# An antibody Fv against a bacterial nucleotidyltransferase domain protein

The binder covers a mostly helical surface on a bacterial polymerase beta nucleotidyltransferase domain-containing protein. Two separate stretches of the target chain form this patch, mixing hydrophobic side chains with glutamines and charged residues. The binder is an antibody Fv, numbered sequentially along each of its heavy and light chains. All structures and binding effects here come from computation, not experiment.

Target: MPKREIAELDLSPRHLAVLRQLLAQYAPQAQVWVYGSRVTGGAHEGSDLDIVLRNPANLNQAIAVWCDLQEALRESDLPMLIDLHDWARLPPEFQRNIERAYVELQPGDEA

Starting design: VH: QVQLVQSGAEVKKPGASVKVSCKGSGYSFKFRPMHWVRQAPGQRLEWIGEILPVLGIIRYNQKFKGRVTLTVDISASTAYMELSSLRSEDTAVYYCARNGSPISGLEIWGQGTLVTVSS VL: DVVMTQSPLSLPVTPGEPASISCRSSQSLTDEYGITYLNWYLQKPGQSPQLLIYGASDRASGVPDRFSGSGSGTDFTLKISRVEAEDVGVYYCMQYLKFTATFGQGTKVEIK

Structure prediction before any mutation:
Amino acid sequence: MPKREIAELDLSPRHLAVLRQLLAQYAPQAQVWVYGSRVTGGAHEGSDLDIVLRNPANLNQAIAVWCDLQEALRESDLPMLIDLHDWARLPPEFQRNIERAYVELQPGDEA
Amino acid sequence: QVQLVQSGAEVKKPGASVKVSCKGSGYSFKFRPMHWVRQAPGQRLEWIGEILPVLGIIRYNQKFKGRVTLTVDISASTAYMELSSLRSEDTAVYYCARNGSPISGLEIWGQGTLVTVSS
Amino acid sequence: DVVMTQSPLSLPVTPGEPASISCRSSQSLTDEYGITYLNWYLQKPGQSPQLLIYGASDRASGVPDRFSGSGSGTDFTLKISRVEAEDVGVYYCMQYLKFTATFGQGTKVEIK
Repeated sequence: MPKREIAELDLSPRHLAVLRQLLAQYAPQAQVWVYGSRVTGGAHEGSDLDIVLRNPANLNQAIAVWCDLQEALRESDLPMLIDLHDWARLPPEFQRNIERAYVELQPGDEA
Repeated sequence: QVQLVQSGAEVKKPGASVKVSCKGSGYSFKFRPMHWVRQAPGQRLEWIGEILPVLGIIRYNQKFKGRVTLTVDISASTAYMELSSLRSEDTAVYYCARNGSPISGLEIWGQGTLVTVSS
Repeated sequence: DVVMTQSPLSLPVTPGEPASISCRSSQSLTDEYGITYLNWYLQKPGQSPQLLIYGASDRASGVPDRFSGSGSGTDFTLKISRVEAEDVGVYYCMQYLKFTATFGQGTKVEIK
């Protein structure tokens, strides 16, 4: 299943709540996907959290607040490294790999 | 050590405006929302709104929309709340407050600023 | 808008007695992940509010263990197992769901 349920995400409820609050505050319009080992298995508490921001109104358009969100995540109470990417800046092969297995944290708003 | 230090008491006439300042120290001011709350004599605490300094994103309590302006000066680590068209009912202590984490709500409070509106 | 209702509004106590304060919200404060957005504050005479409990049941740093919070959804309780003289003041519950905040009316705790 390419899109997996949020219950399958290997992330504590408190960390998920912090993450979702920051995403809603900094990038409310963005679609947000988690991918990598916290979705596919093999993660531990120290594993990176791999996140991509997508603009649902135009997938080729970057999310303007990416840098500020990255800094806010770094300054948060989240203990793991957050590996944040902008979908519009990723090579197509990387995009296809993400599409094979992901959890959607935030749907974003289309235009 | 996180501190919020507010400007001094103000006395205003009805119809005037007031601007209260709140200087934050001991933390990364730019990335933490600042909240404003007031308390009229003998009344409950009342949330006014919040501002996220880095983005300038503001949320207001609908009761105050149109009369309150929230701003920041990031280089001075200072937030401002301006309330216009003052009425006697706006007499209150005005607090700034900061969250502890995104999920812990308001944790750190300023000392309060008394604003008195009288003719 | 989320309405917060406290009871009682006035609570005279004898030092050493337990005390209990109730807070009710007009809609659920517990999200789909089990996080509850309910705080308790104490405002001592002449002071700013002080956070006691966040997330309905988690004690803030430095808060004595005689204070405990419980509840989920719409019904919440703050308990003081043995009231001390320094516990006088007004207690407020506050919801902070979805970037807004609403306070209860307050419960004045005083020594009788």

Each trial mutates the best design so far and is compared with it.

## The tip of CDR-H2

Trial 1 is heavy L55Y. Taken alone, this variant is predicted to bind far less tightly than the starting design. Heavy Leu55 nestles against target Tyr26, Val65 and Asp68, whereas the tyrosine variant cannot be placed reliably on the target. A site that suits a branched aliphatic side chain probably lacks room for a long, rigid phenol. Leucine stays.

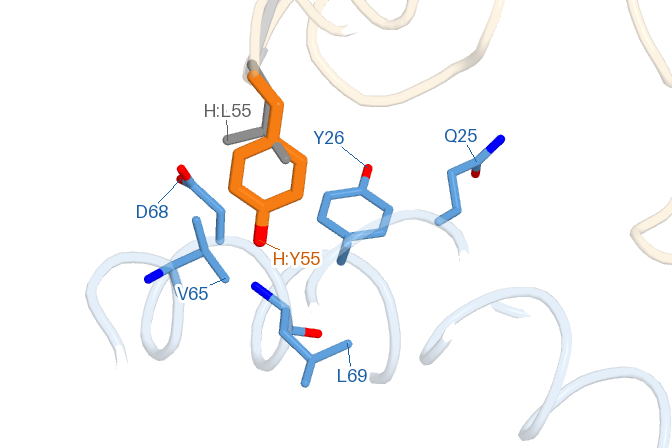
Heavy L55Y laid onto the earlier design's pose, with the old side chain in gray, the new one in orange and target residues, including Tyr26, Val65 and Asp68, in blue. Each close-up shows one of several predicted models, with close polar atoms joined by dashes; the text counts only contacts that most of the models share.

## The light chain loops

Trial 2 is light I35N/F99W. With both mutations in place, the binder is predicted to bind far worse. Light Ile35 in CDR-L1 rests on target Ala17, and light Phe99 in CDR-L3 lies across target Gln21, Ala24 and Gln25. The variant has no dependable binding position. Asparagine replaces a nonpolar contact and tryptophan may crowd the helix, but their effects cannot be separated. Neither is kept.

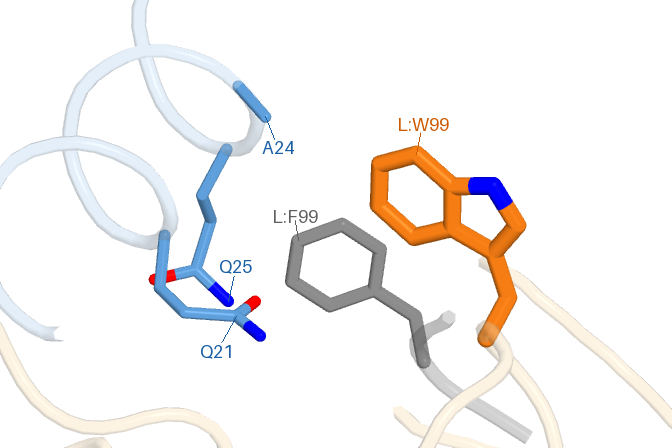
Light F99W laid onto the earlier design's pose, beside target Gln21, Ala24 and Gln25.

Trial 3 is light A101S, which is computed to be roughly binding-neutral. Neither alanine nor serine at this CDR-L3 position keeps steady contact with the target, so the added hydroxyl probably has little to act on. Nearby, light Phe99 loses its contact with target Gln25 at no evident cost. Alanine stays.

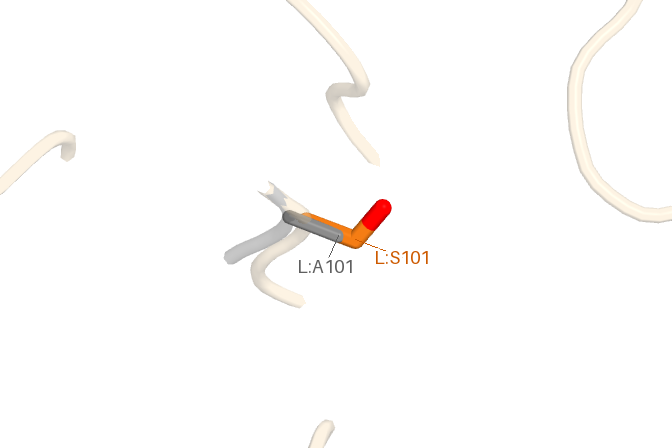
Light A101S, with no target residue close enough to be drawn.

Trial 4 is light I35T. Modelled in complex with the target, this variant is seemingly a stronger binder. Where isoleucine sits against target Ala17, threonine only grazes it, and heavy Pro102 also loses contact with target Gln21. Threonine keeps the branched shape with less hydrophobic bulk, but the contacts do not explain the gain. Light I35T is carried forward.

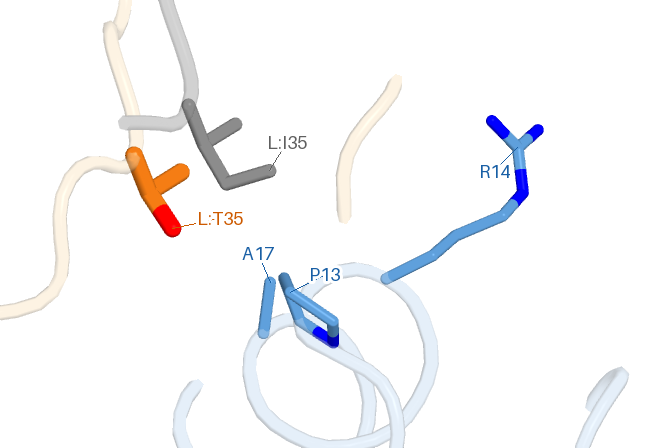
Light I35T beside target Pro13, Arg14 and Ala17.

## The aromatic residues of CDR-H1 and CDR-L1

Trial 5 is heavy S28I/light Y33N, for which we'd expect binding far weaker than that of the best design so far. Heavy Ser28 hydrogen-bonds to target Glu75, while light Tyr33 leans on target Ile6 and Arg20. After the change, no clear docking emerges. Isoleucine has no hydroxyl to offer the carboxylate, and asparagine lacks the broad face of a ring, so either mutation could be responsible. Both are dropped.

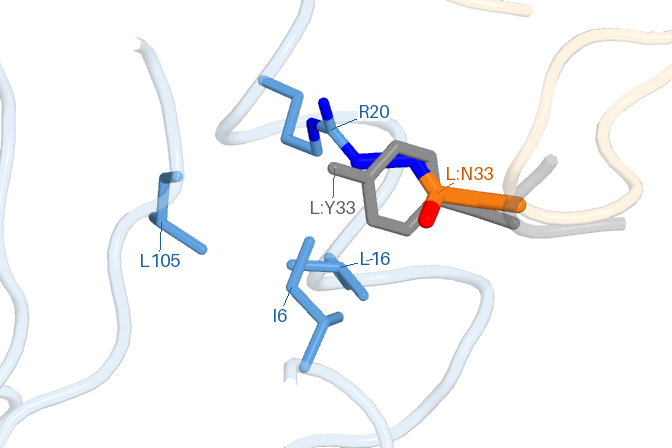
Light Y33N beside target Ile6, Leu16, Arg20 and Leu105.

Trial 6 is heavy F31Y/light Y37F. By prediction, this variant may well bind more tightly than the best design so far. Heavy Tyr31 preserves the phenylalanine's backbone hydrogen bond to target Tyr26 and its contacts with target Tyr26 and Glu71. Light Phe37 gives up the tyrosine's hydrogen bond to target Gln21 and lies against that residue instead. Elsewhere, heavy Ile103 loses contact with target Arg14.

Both rings survive, one gaining a hydroxyl and the other losing one. A more polar ring may suit the acidic surroundings of heavy position 31, although this trial cannot credit either mutation alone. Both are carried forward.

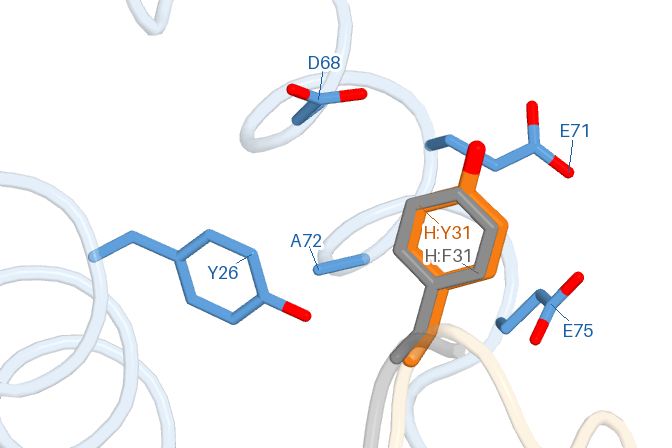
Heavy F31Y beside target Tyr26, Asp68, Glu71, Ala72 and Glu75.

## The heavy chain's nonpolar contacts

Trial 7 is heavy Y31F/I103F. With this pair in place, modelled binding is far worse. Heavy Tyr31 lies against target Tyr26 and Glu71, and heavy Ile103 in CDR-H3 meets target Ala17 and Val18. The variant's placement is uncertain. Since earlier designs dock with heavy Phe31, suspicion falls on heavy Phe103, whose ring may be too bulky so close to the helix. The trial does not isolate it, and neither mutation is kept.

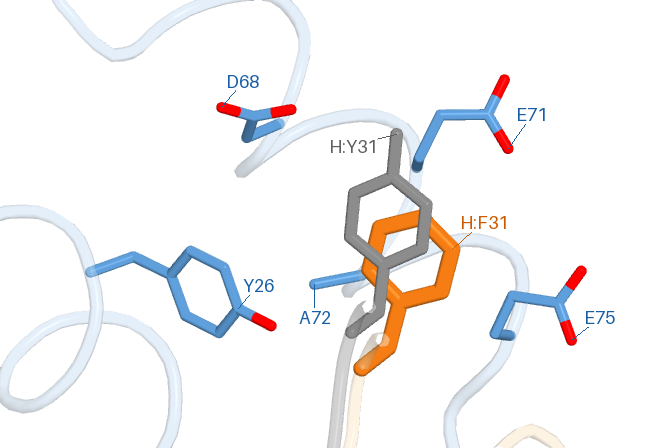
Heavy Y31F with target Tyr26, Asp68, Glu71, Ala72 and Glu75.

Trial 8 is heavy L52K, which is predicted to hinder binding severely. Heavy Leu52 in CDR-H2 presses against target Tyr26, and the lysine variant finds no convincing fit. A likely reason is that lysine brings a charge into a nonpolar contact, where it would shed water without a partner to compensate. Leucine stays.

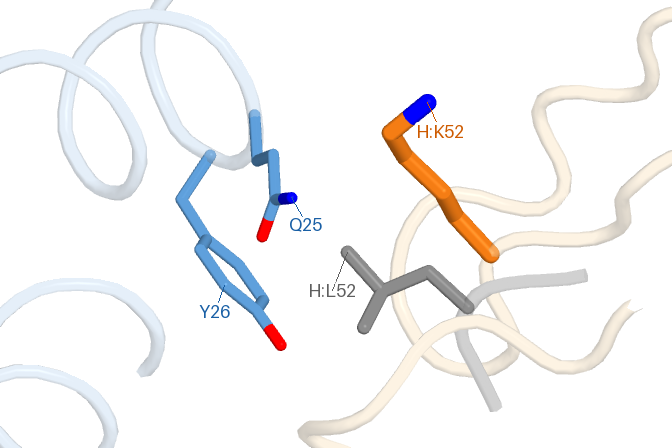
Heavy L52K beside target Gln25 and Tyr26.

Trial 9 is heavy P102F, and the modelled variant appears to be a much weaker binder. Heavy Pro102 in CDR-H3 fits against target Val18 and Leu22. Phenylalanine merely brushes target Arg14, His15, Val18 and Asp77. Heavy Ser101 gains a contact with target Asp77, but the hydrogen bond from heavy Glu50 to target Gln25 disappears, as does the contact of light Phe37 with target Gln21. This suggests that the ring cannot occupy proline's niche and displaces the binder. Proline stays.

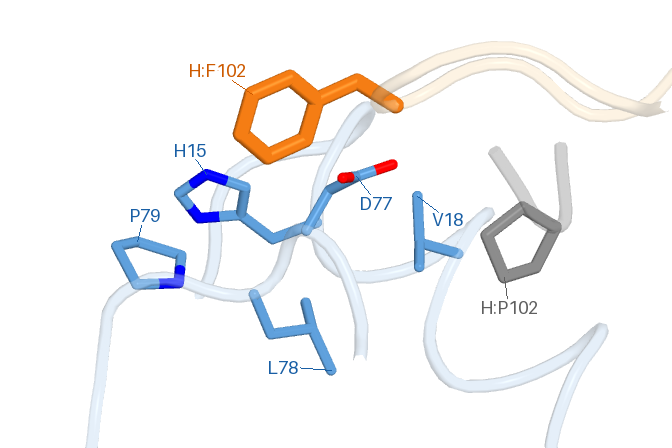
Heavy P102F, with the old binder laid onto the new pose, near target His15, Val18, Asp77, Leu78 and Pro79.

Trial 10 is heavy P102H, for which we'd expect far weaker binding. In place of proline's fit against target Val18 and Leu22, there is no well-defined complex. Histidine and phenylalanine differ in polarity, yet both are larger than proline and both release its constraint on the backbone. Size, loop shape or both probably matter here, and proline is retained.

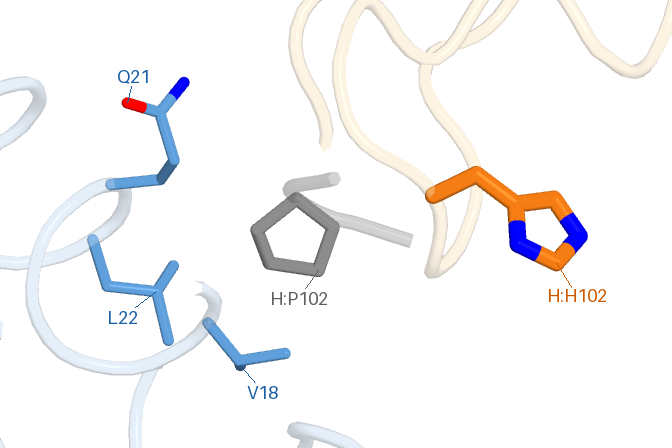
Heavy P102H laid onto the earlier design's pose, beside target Val18, Gln21 and Leu22.

Trial 11 is heavy Y31F/I103L. As computed, the variant may well bind less tightly than the best design so far. Heavy Phe31 keeps the tyrosine's contacts and adds target Asp68, while heavy Leu103 meets target Ala17 and Val18 just as isoleucine does. Heavy Pro33 also settles against target Gln25. These contacts do not account for the decline, which could reflect the missing hydroxyl or the altered branching. Both mutations are dropped.

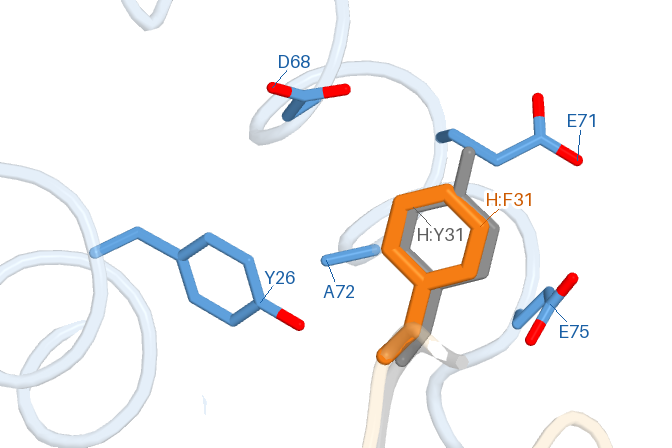
Heavy Y31F near target Tyr26, Asp68, Glu71, Ala72 and Glu75.

## Around target Gln25

Trial 12 is heavy P33E. With glutamate in place, the binder is predicted to bind far worse. Heavy Pro33 in CDR-H1 only skims target Gln25, yet the variant cannot be docked with any certainty. So light a contact hardly explains the loss. Proline may be shaping the loop, or there may be no place for a carboxylate here. Proline stays.

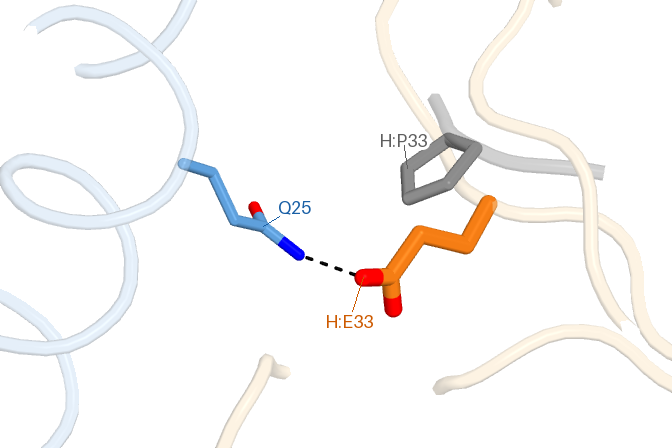
Heavy P33E beside target Gln25.

Trial 13 is heavy R59M, which is computed to hinder binding. Heavy Arg59 in CDR-H2 just reaches target Ala24 and Gln25. Methionine makes no lasting contact, although heavy Leu52 picks up one with target Gln25. Methionine is long but lacks arginine's charge and hydrogen-bond donors, which may be useful near the end of this target helix. Arginine stays.

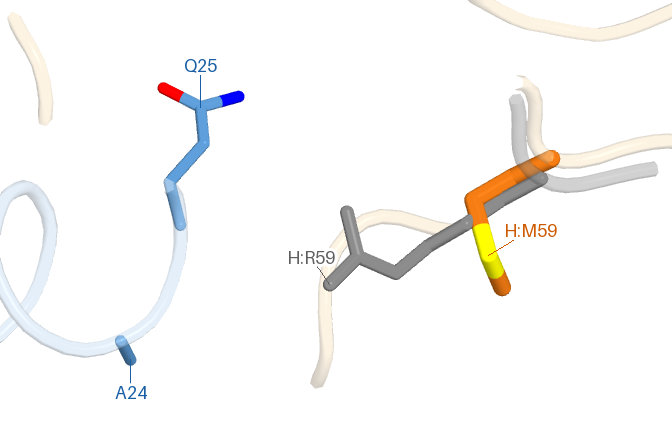
Heavy R59M beside target Ala24 and Gln25.

## CDR-H3 against target Ala17 and Val18

Trial 14 is heavy I103Y. Modelled with the target, it is seemingly a far weaker binder. Isoleucine sits on target Ala17 and Val18, whereas tyrosine leaves the binder without a trustworthy pose. This single mutation supports the suspicion from trial 7 that an aromatic ring is too large for this spot. Isoleucine stays.

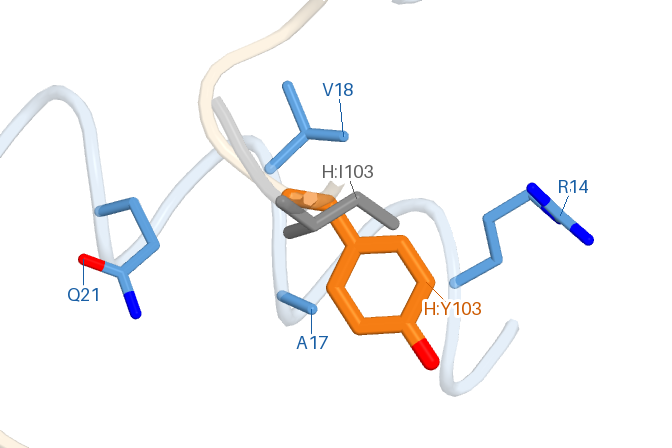
Heavy I103Y beside target Arg14, Ala17, Val18 and Gln21.

## The acidic patch by CDR-H1

Trial 15 is heavy S28R, for which we'd expect binding about on par with the best design so far. Serine's hydrogen bond to target Glu75 gives way to salt bridges with target Glu71 and Glu75, and the arginine also lies along the latter. Surface salt bridges often yield little once the costs of shedding water and fixing a flexible side chain are paid, which may be the case here. Serine stays.

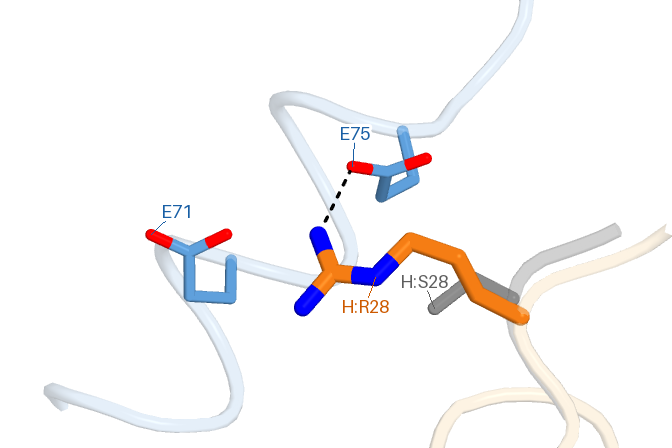
Heavy S28R beside target Glu71 and Glu75.

## CDR-H2 against target Gln25 and Tyr26

Trial 16 is heavy L52I/I57V. This variant is predicted to bind less tightly than the best design so far. Heavy Ile52 keeps leucine's contact with target Tyr26 and adds Gln25, while the shorter heavy Val57 loses isoleucine's faint touch on target Gln25. Heavy Arg32 gains a hydrogen bond to the backbone of target Glu75. However, heavy Val54 parts from target Tyr26, and heavy Leu55 from target Val65 and Asp68. The loosened loop tip plausibly outweighs the gains, though either mutation could cause it. Neither is kept.

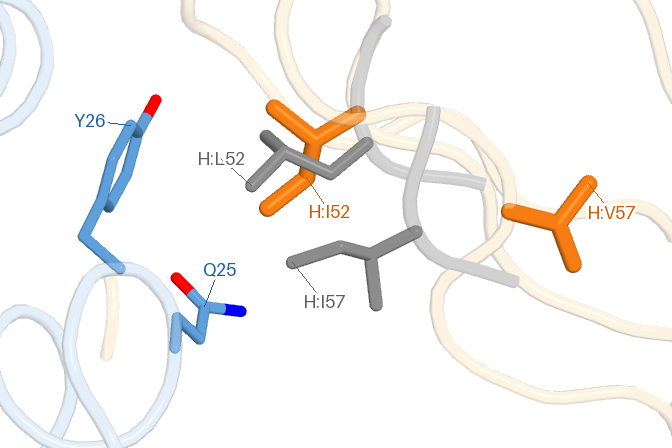
Heavy L52I/I57V beside target Gln25 and Tyr26.

Trial 17 is heavy I57R. With arginine in place, the modelled binder plausibly binds better. Isoleucine scarcely reaches target Gln25, but arginine hydrogen-bonds to its backbone, and heavy Arg59 gains a hydrogen bond to the same residue. Backbone carbonyls near the end of a helix often lack partners, so a long hydrogen-bond donor probably suits this position better than isoleucine or valine. Heavy I57R is carried forward.

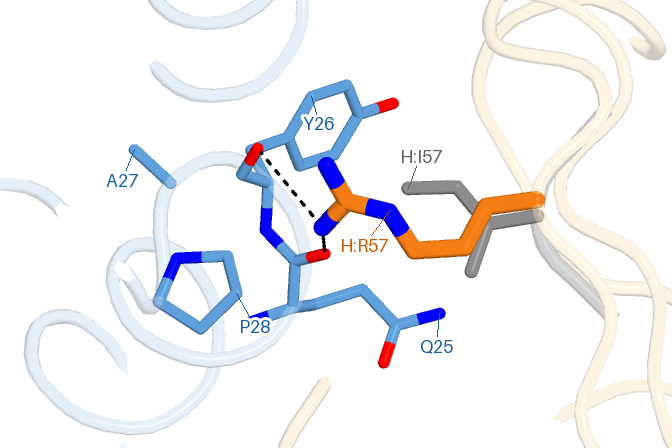
Heavy I57R beside target Gln25, Tyr26, Ala27 and Pro28.

## The whole interface

The best design overall comes from trial 17 and carries heavy F31Y/I57R and light I35T/Y37F. It is predicted to bind far better than the starting design, and its interface is modelled with confidence.

Final design: VH: QVQLVQSGAEVKKPGASVKVSCKGSGYSFKYRPMHWVRQAPGQRLEWIGEILPVLGRIRYNQKFKGRVTLTVDISASTAYMELSSLRSEDTAVYYCARNGSPISGLEIWGQGTLVTVSS VL: DVVMTQSPLSLPVTPGEPASISCRSSQSLTDEYGTTFLNWYLQKPGQSPQLLIYGASDRASGVPDRFSGSGSGTDFTLKISRVEAEDVGVYYCMQYLKFTATFGQGTKVEIK

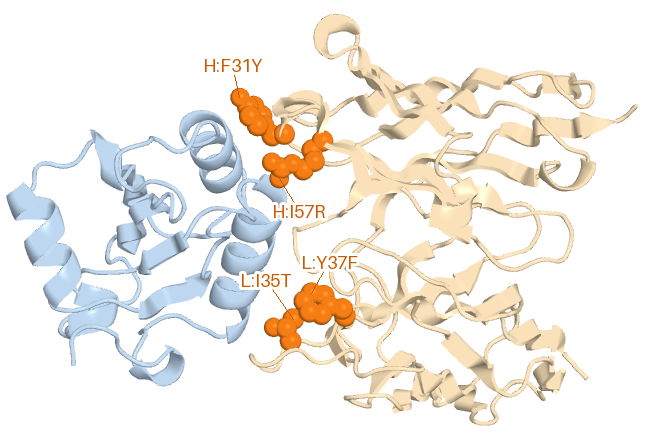
The whole final complex, with the target in pale blue, the binder in pale orange and the side chains that differ from the start as orange spheres.

The predictions favor compact nonpolar side chains in the heavy chain's close contacts. Heavy Pro102 and Ile103 cover target Ala17, Val18 and Leu22, while heavy Leu52, Val54 and Leu55 gather around target Tyr26. Aromatic rings suit the other broad contacts: heavy Tyr31 by target Asp68 and Glu71, light Tyr33 by target Ile6 and Arg20, and light Phe37 and Phe99 by target Gln21. Around target Gln25, they favor hydrogen-bonding side chains, here heavy Glu50, Arg57 and Arg59. Threonine is preferred to isoleucine at light position 35, and serine and arginine serve about equally at heavy position 28.

The same predictions argue against aromatic rings at heavy positions 55, 102 and 103, lysine at heavy 52, glutamate at heavy 33 and methionine at heavy 59. They also suggest caution in replacing light Tyr33 or Phe99, though those changes appear only in pairs.